Substitutions in a minibinder against carbon monoxide dehydrogenase subunit G

Target, carbon monoxide dehydrogenase subunit G from Desulfoluna (possibly one domain of it): MLDIAVLYNKYKFLGHEFLTWLWFTLENDPESLKDEEGMPVLLSVGNRIVLEVIRDESTVESVTIKGDNADLTEGIVAIRKGALVTEISLSYKKGDLGWTFTLKGENFNITGLKTPETPPVESGDETEGAVIDKLFLSREVVDLTGGLFRSFVRQRISETWKKETVPAIKRWLTA

Starting binder, 67 residues: MDFLSLFSKILNNESNQETLKKGYKGKESPEEFLSRVKKKVLERTPPEEKKEVDEAIDEVFKKLFGL

Folding the sequences together gives this model.
């Protein structure tokens, strides 16, 4: 089994490709997302996507897509011009629990994280229990994104990438 | 960055640090609060990660509470 820590260190330069692939997958084949146990991952695009292209060493052009009806056309045009997704807001559901967060490709930082609510703390309660629950609810997102990145890398370095995934992305960009 | 760095990044996340500060009610010493939080986190931590998580919790509490 590929160690996730080794994987992150070896392939972190692929962070923006990973987010671009993730957005493509969420728009075109969200049912294909599985965790490492083969169970469906219920993930959807949130209210913000940032795409960037580096034209030369000193020039970065960026496009920000906002709102529930994010303009797919604007993002697709940006990718045609060589942009990659650098930030994507996501909504993750696991049973009745929901998280929202923003994932950044450069360093895999997670920002704007909203975890499911923990029960209110009562007088005399163990307040550390609520703190611990929130920390481990936050870890769910780390584990999710790590698993998805591991799956992406396996595909990215396989024959499937060249033979199936790249053509599918090209069809998406030209449709 | 390795997997243990990602969990330490969660501990150093500003939202989670606010949660830690708000969870400390000041009715006990910060050392007592640290001891309870650390015990519960480590109980849920895989054995191979325990040392690094232990150290990360100590560093965060030192920063937040002056320990």
């Amino acid at each position: 089994m590929l160690d996730i820590a080794v994987l992150y260190n070896k392939y972190k330069f692929l962070g923006h490709e990973f987010l671009t692939w993730l957005w493509f997958t969420l728009e075109n084949d969200p049912e294909s997302l599985k965790d490492e146990e083969g169970m469906p991952v219920l993930l959807s695009v949130g209210n913000r996507i940032v795409l960037e292209v580096i034209r030369d060493e000193s020039t970065v052009e960026s496009v920000t897509i906002k709102g529930d009806n994010a303009d797919l056309t604007e993002g697709i045009v940006a990718i045609r011009k060589g942009a990659l997704v650098t930030e994507i807001s996501l909504s993750y559901k696991k049973g009745d629990l929901g998280w929202t967060f923003t994932l950044k490709g450069e360093n895999f930082n997670i920002t704007g994280l909203k975890t499911p609510e923990t029960p209110p703390v009562e007088s005399g309660d163990e307040t550390e229990g609520a703190v611990i629950d929130k920390l481990f609810l936050s870890r769910e997102v780390v584990d999710l994104t790590g698993g998805l990145f591991r799956s992406f890398v396996r595909q990215r370095i396989s024959e499937t990438w060249k033979k199936e995934t790249v053509p599918a992305i090209k069809r998406w960009l030209t449709a | 960055m390795d997997f243990l760095s990602l969990f330490s990044k969660i501990l150093n996340n500003e939202s989670n640090q606010e949660t830690l500060k708000k969870g400390y009610k000041g009715k006990e010493s910060p050392e007592e609060f640290l001891s309870r939080v650390k015990k519960k986190v480590l109980e849920r931590t895989p054995p191979e990660e325990k040392k690094e998580v232990d150290e990360a919790i100590d560093e965060v509490f030192k920063k937040l509470f002056g320990l």

The site centred on a target helix running from Thr127 to Asp143, with a neighbouring strand at Phe108 to Ile110. The helix offered hydrophobic side chains (Val131, Ile132, Leu135, Phe136, Val142) among charged ones (Glu128, Asp133, Arg139, Asp143). Below, residues numbered above 100 are the target's, and the rest are the binder's unless stated otherwise.

All structures and binding effects here were predicted by a model, and none is an experimental finding. Each variant was compared with the baseline, the best design up to that point.

Variant 1. Changing asparagine 16 to tyrosine, valine 37 to tyrosine and lysine 40 to glutamine made predicted binding weaker. Asn16 had hydrogen-bonded to Ser138, Val37 had rested on Ile132, and Lys40 had formed a salt bridge with Glu126. The variant could not be placed reliably, so crowding by the rings and loss of the charge were only possible causes. The starting design remained the baseline.

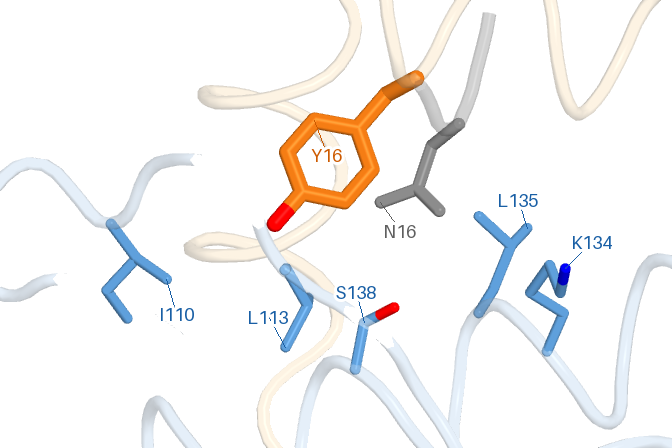
Asparagine 16 to tyrosine, overlaid on the baseline pose near Lys134, Leu135 and Ser138, with the old side chain gray, the new one orange and target residues blue. The close-ups each come from a single predicted structure, whose polar contacts are dashed; the text follows the consensus of the predictions, so the two can differ.

Variant 2. With proline 46 to lysine, computed binding went up sharply. The loop proline had only grazed Arg139, whereas lysine lay along it and formed a salt bridge with Asp143, which apparently outweighed having two positive charges close together. The whole pose also shifted: Met1 made backbone hydrogen bonds with Asn107 and Phe108, while Lys9 lost its bonds to Asn107 and Asn109. Some of the gain may have come from that repositioning. This became the baseline.

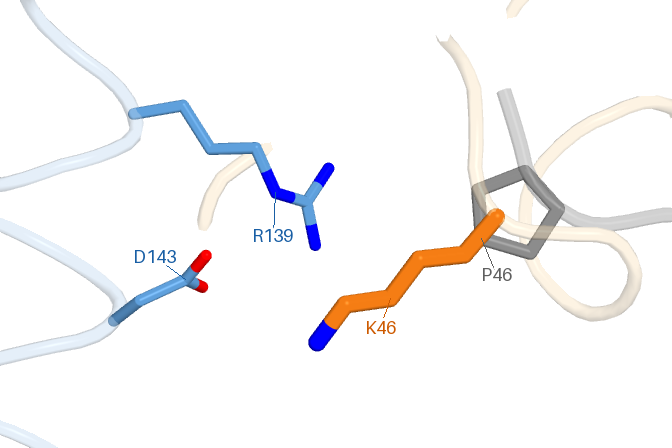
Proline 46 to lysine, with target Arg139 and Asp143.

Variant 3. Lysine 25 to phenylalanine plus arginine 44 to lysine gave much weaker predicted binding. Lys25 had lain against Gly124 and Asp125, a polar spot for an aromatic ring. Arg44 had paired with Asp133 and leaned on Phe136, and lysine keeps its charge but lacks its flat guanidinium group. With no dependable pose, the two effects could not be separated.

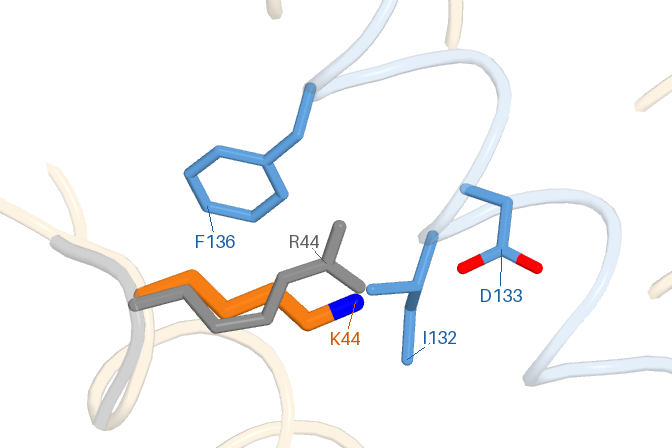
Arginine 44 to lysine, with target Ile132, Asp133 and Phe136.

Variant 4. Computed binding fell steeply on changing phenylalanine 3 to leucine, leucine 11 to valine and lysine 22 to glutamate. In the baseline, Phe3 sat against Phe136 and Arg139, Leu11 met Leu135, and Lys22 only skimmed Gly124 and Thr127. Shrinking two hydrophobic side chains may have loosened the fit, but no reliable complex emerged to show it.

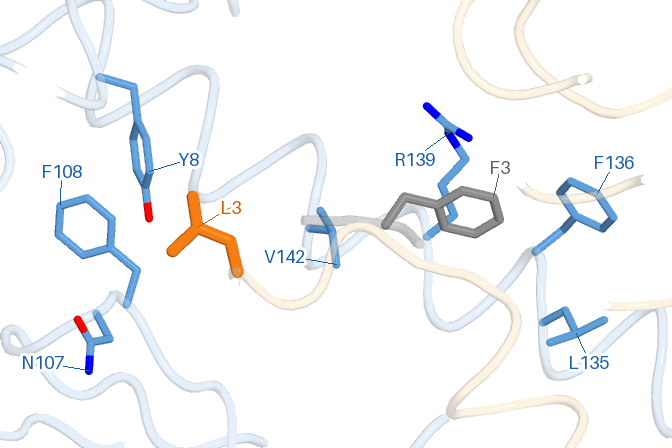
Phenylalanine 3 to leucine, overlaid on the baseline pose near target Leu135, Phe136 and Arg139.

Variant 5. Methionine 1 to serine, asparagine 16 to tryptophan and lysine 22 to leucine left predicted binding far weaker, with the pose uncertain. Met1 had bonded to Asn107 and Phe108 through its backbone, which serine could in principle also do. Asn16 had touched Val131, perhaps with too little room for tryptophan, and Lys22 had been marginal.

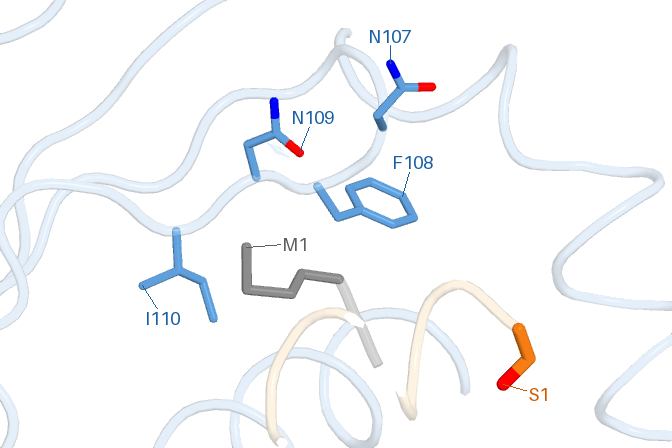
Methionine 1 to serine, overlaid on the baseline pose beside target Asn107 to Ile110.

Variant 6. Aspartate 2 to serine, leucine 6 to methionine and threonine 45 to alanine raised computed binding. Leu6 had rested on Ser138, while the longer, more flexible methionine also reached Ile110, Leu113 and Val142, spanning the target's strand and helix. Ser2 and Ala45 stayed at the fringe, near Val142 and Phe136 respectively. Elsewhere, Met1 gained contact with Asn109 and Lys22 with Thr127. Met6 was the likeliest contributor, though it was not tested alone, and all three substitutions entered the baseline.

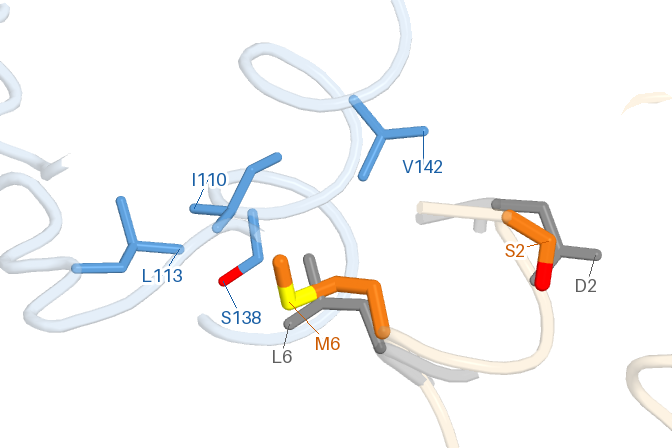
Leucine 6 to methionine and aspartate 2 to serine, with target Ile110, Leu113, Ser138 and Val142.

Variant 7. Arginine 44 to serine, by itself, sent computed binding down a long way. Serine still touched Phe136, and its backbone hydrogen-bonded to Arg139, but the salt bridge to Asp133 was gone. This suggested that the position needed a long, positive side chain able to reach the aspartate.

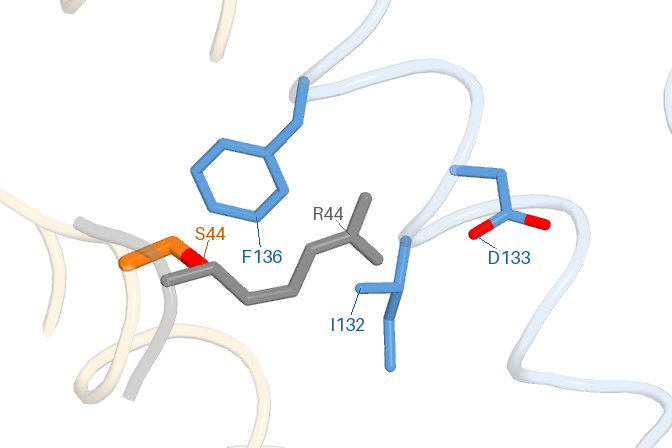
Arginine 44 to serine, with target Ile132, Asp133 and Phe136.

Variant 8. Predicted binding was much weaker with threonine 19 to isoleucine and arginine 44 to asparagine. Ile19 kept the contact with Val131 and added Thr127, which Lys22 lost. Asn44 behaved like the serine, touching Phe136 and bonding to Arg139 through its backbone while leaving Asp133 without its partner. That loss could explain the drop, so the merit of Ile19 stayed unknown.

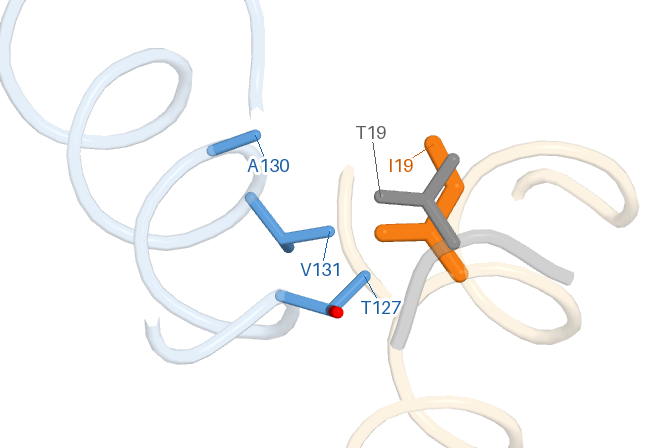
Threonine 19 to isoleucine, with target Thr127, Ala130 and Val131.

Variant 9. Lysine 9 to threonine, threonine 19 to phenylalanine and valine 41 to arginine lowered computed binding greatly. Lys9 had hydrogen-bonded to the backbone of Ile110, Thr19 had met Val131, and Val41 had nestled against Ile132 and Phe136. Putting a charge on that hydrophobic pair was a plausible problem, as were the shorter reach at 9 and the bulk at 19. No trustworthy pose was available to decide.

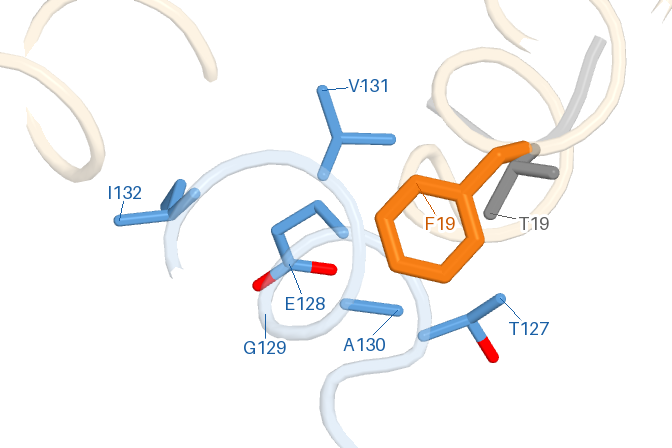
Threonine 19 to phenylalanine, overlaid on the baseline pose near target Thr127, Glu128 and Val131.

Variant 10. The pairing of leucine 11 to isoleucine with leucine 20 to lysine gave far weaker predicted binding and no settled pose. Leu11 had contacted Leu135, and Leu20 had lain against Glu128. Although lysine might seem a good match for glutamate, either substitution could have disturbed the binder's own helices, one through branching near the backbone and the other through charge.

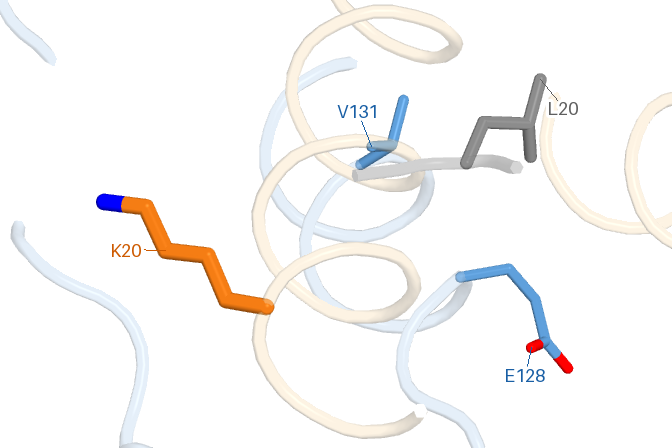
Leucine 20 to lysine, overlaid on the baseline pose near target Glu128 and Val131.

Variant 11. After serine 5 to glutamate and phenylalanine 7 to methionine, predicted binding was stronger. Neither residue at position 5 had a lasting contact with the target, and Met7 rested on Leu135 just as Phe7 had. The contacts therefore did not explain the gain, though glutamate favors helices and methionine adapts readily to its neighbours. Both substitutions were carried into the baseline.

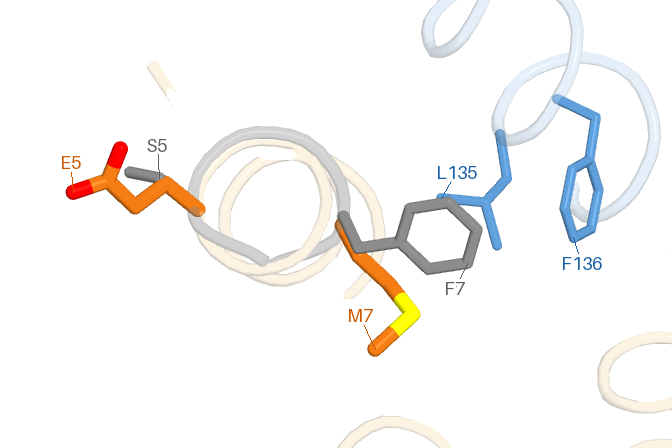
Phenylalanine 7 to methionine and serine 5 to glutamate, with target Leu135 and Phe136.

Variant 12. Computed binding went down with methionine 1 to threonine. Threonine kept the backbone bond to Phe108 and the contact with Ile110, and added hydrogen bonds to the backbone of both. However, it no longer lay against Asn109, and Lys9 lost its bond to Ile110. The new bonds apparently did not make up for those losses.

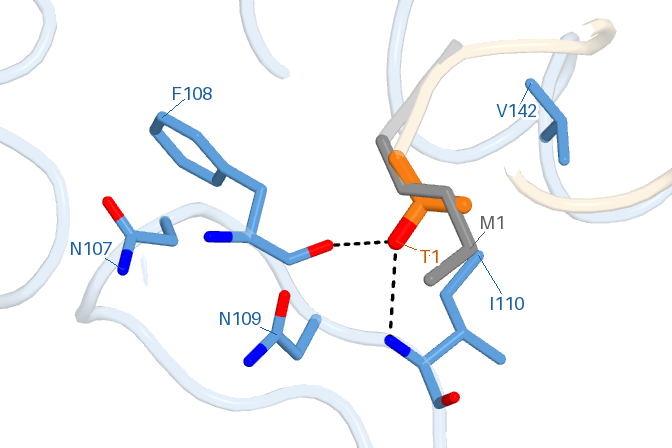
Methionine 1 to threonine, with target Phe108, Asn109 and Ile110.

Variant 13. Phenylalanine 3 to tyrosine, methionine 6 to tryptophan and alanine 45 to arginine weakened predicted binding severely. Phe3 had been set against Leu135, Phe136 and Arg139, Met6 had fitted among Ile110, Leu113, Ser138 and Val142, and Ala45 had just brushed Phe136. Every replacement was larger, so overcrowding was a reasonable guess, but the variant could not be positioned with confidence.

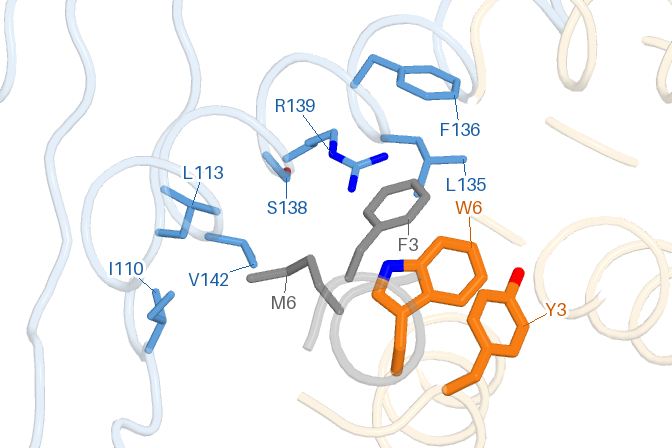
Methionine 6 to tryptophan and phenylalanine 3 to tyrosine, overlaid on the baseline pose near target Ile110, Leu113, Phe136 and Arg139.

Variant 14. Combining phenylalanine 3 to leucine with lysine 46 to glutamate brought computed binding down sharply. Leu3 held on to Arg139 but lost Leu135 and Phe136. Glu46 gave up the salt bridge with Asp143 and hardly reached Arg139, despite their opposite charges. Farther away, Lys25 parted from Asp125 and Phe33 from Glu128.

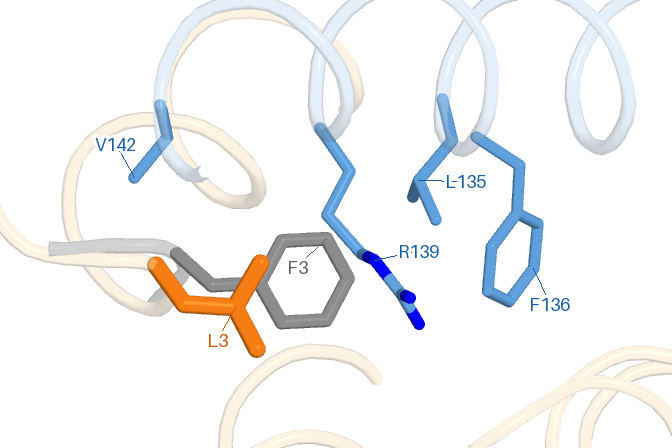
Phenylalanine 3 to leucine, with target Leu135, Phe136, Arg139 and Val142.

Variant 15. Phenylalanine 3 to leucine alone made predicted binding much weaker. Again the leucine met only Arg139, while Lys46 moved off that arginine and Glu49 came close to the like-charged Asp143. A large ring seemed necessary to cover Leu135 and Phe136 together. Since this substitution was enough for a large drop, variant 14 said little about glutamate at 46.

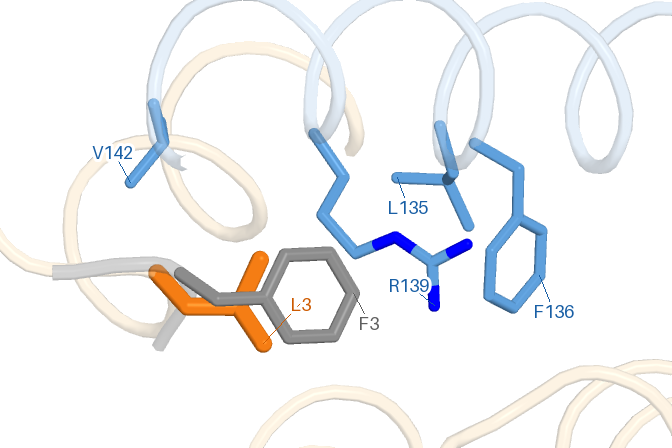
Phenylalanine 3 to leucine as a single substitution, with target Leu135, Phe136 and Arg139.

Variant 16. With phenylalanine 3 to tryptophan, methionine 6 to leucine and methionine 7 to phenylalanine, computed binding went down. Trp3 kept the partners of Phe3, and Phe7 stayed on Leu135. Leu6 met Leu135 and Arg139 instead of the patch around Ile110 and Leu113, and Met1 left the strand for Arg139 and Val142. The lost hold on the strand may have mattered more than the tryptophan, whose own effect was not isolated.

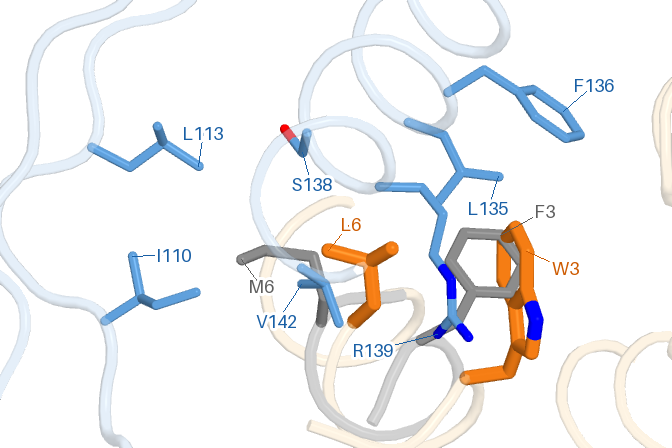
Methionine 6 to leucine and phenylalanine 3 to tryptophan, with target Ile110, Leu113, Leu135, Phe136 and Arg139.

Variant 17. Phenylalanine 3 to aspartate caused a large fall in computed binding and left no reliable pose. Aspartate might have paired with Arg139, but it replaced the ring covering Leu135 and Phe136 with a small charged group, probably a poor match for that hydrophobic surface.

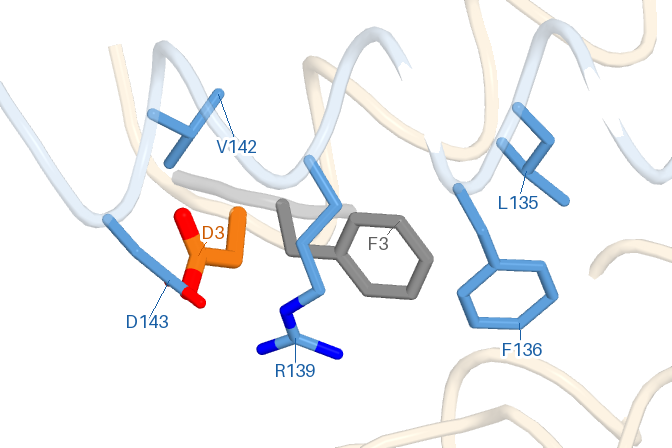
Phenylalanine 3 to aspartate, overlaid on the baseline pose near target Leu135, Phe136 and Arg139.

The best design overall was variant 11, which combined Ser2, Glu5, Met6, Met7, Ala45 and Lys46. Its interface was modelled with confidence, and its predicted binding was far stronger than that of the starting design.

Final binder: MSFLEMMSKILNNESNQETLKKGYKGKESPEEFLSRVKKKVLERAKPEEKKEVDEAIDEVFKKLFGL

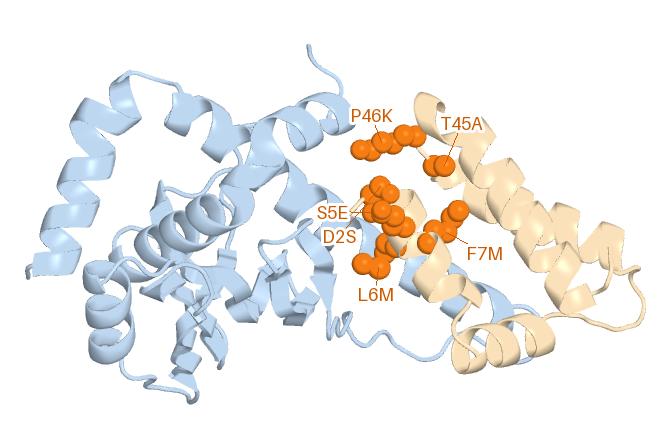
The final complex, with the target pale blue, the binder pale orange and side chains that differ from the start as orange spheres.

The predictions favored hydrophobic cover along the target helix, flanked by positive side chains that reached its aspartates. Single substitutions gave the clearest evidence: phenylalanine at 3 over Leu135 and Phe136, arginine at 44 for Asp133, lysine at 46 for Asp143, and methionine over threonine at 1 beside the strand. Combined substitutions also supported flexible methionines at 6, reaching Ile110, Leu113 and Val142, and at 7, on Leu135. Val41 on Ile132 and Phe136, and the salt bridges from Arg36 and Lys40 to Glu128 and from Glu49 to Arg139, were part of the final interface but were never tested individually.

The predictions disfavored a smaller or charged residue at 3 and short, neutral residues at 44. Variants with bulky aromatics at 6, 16, 19, 25 or 37 also fared worse, though always alongside other substitutions. Extra hydrogen bonds did not compensate in these models when packing or a salt bridge was lost.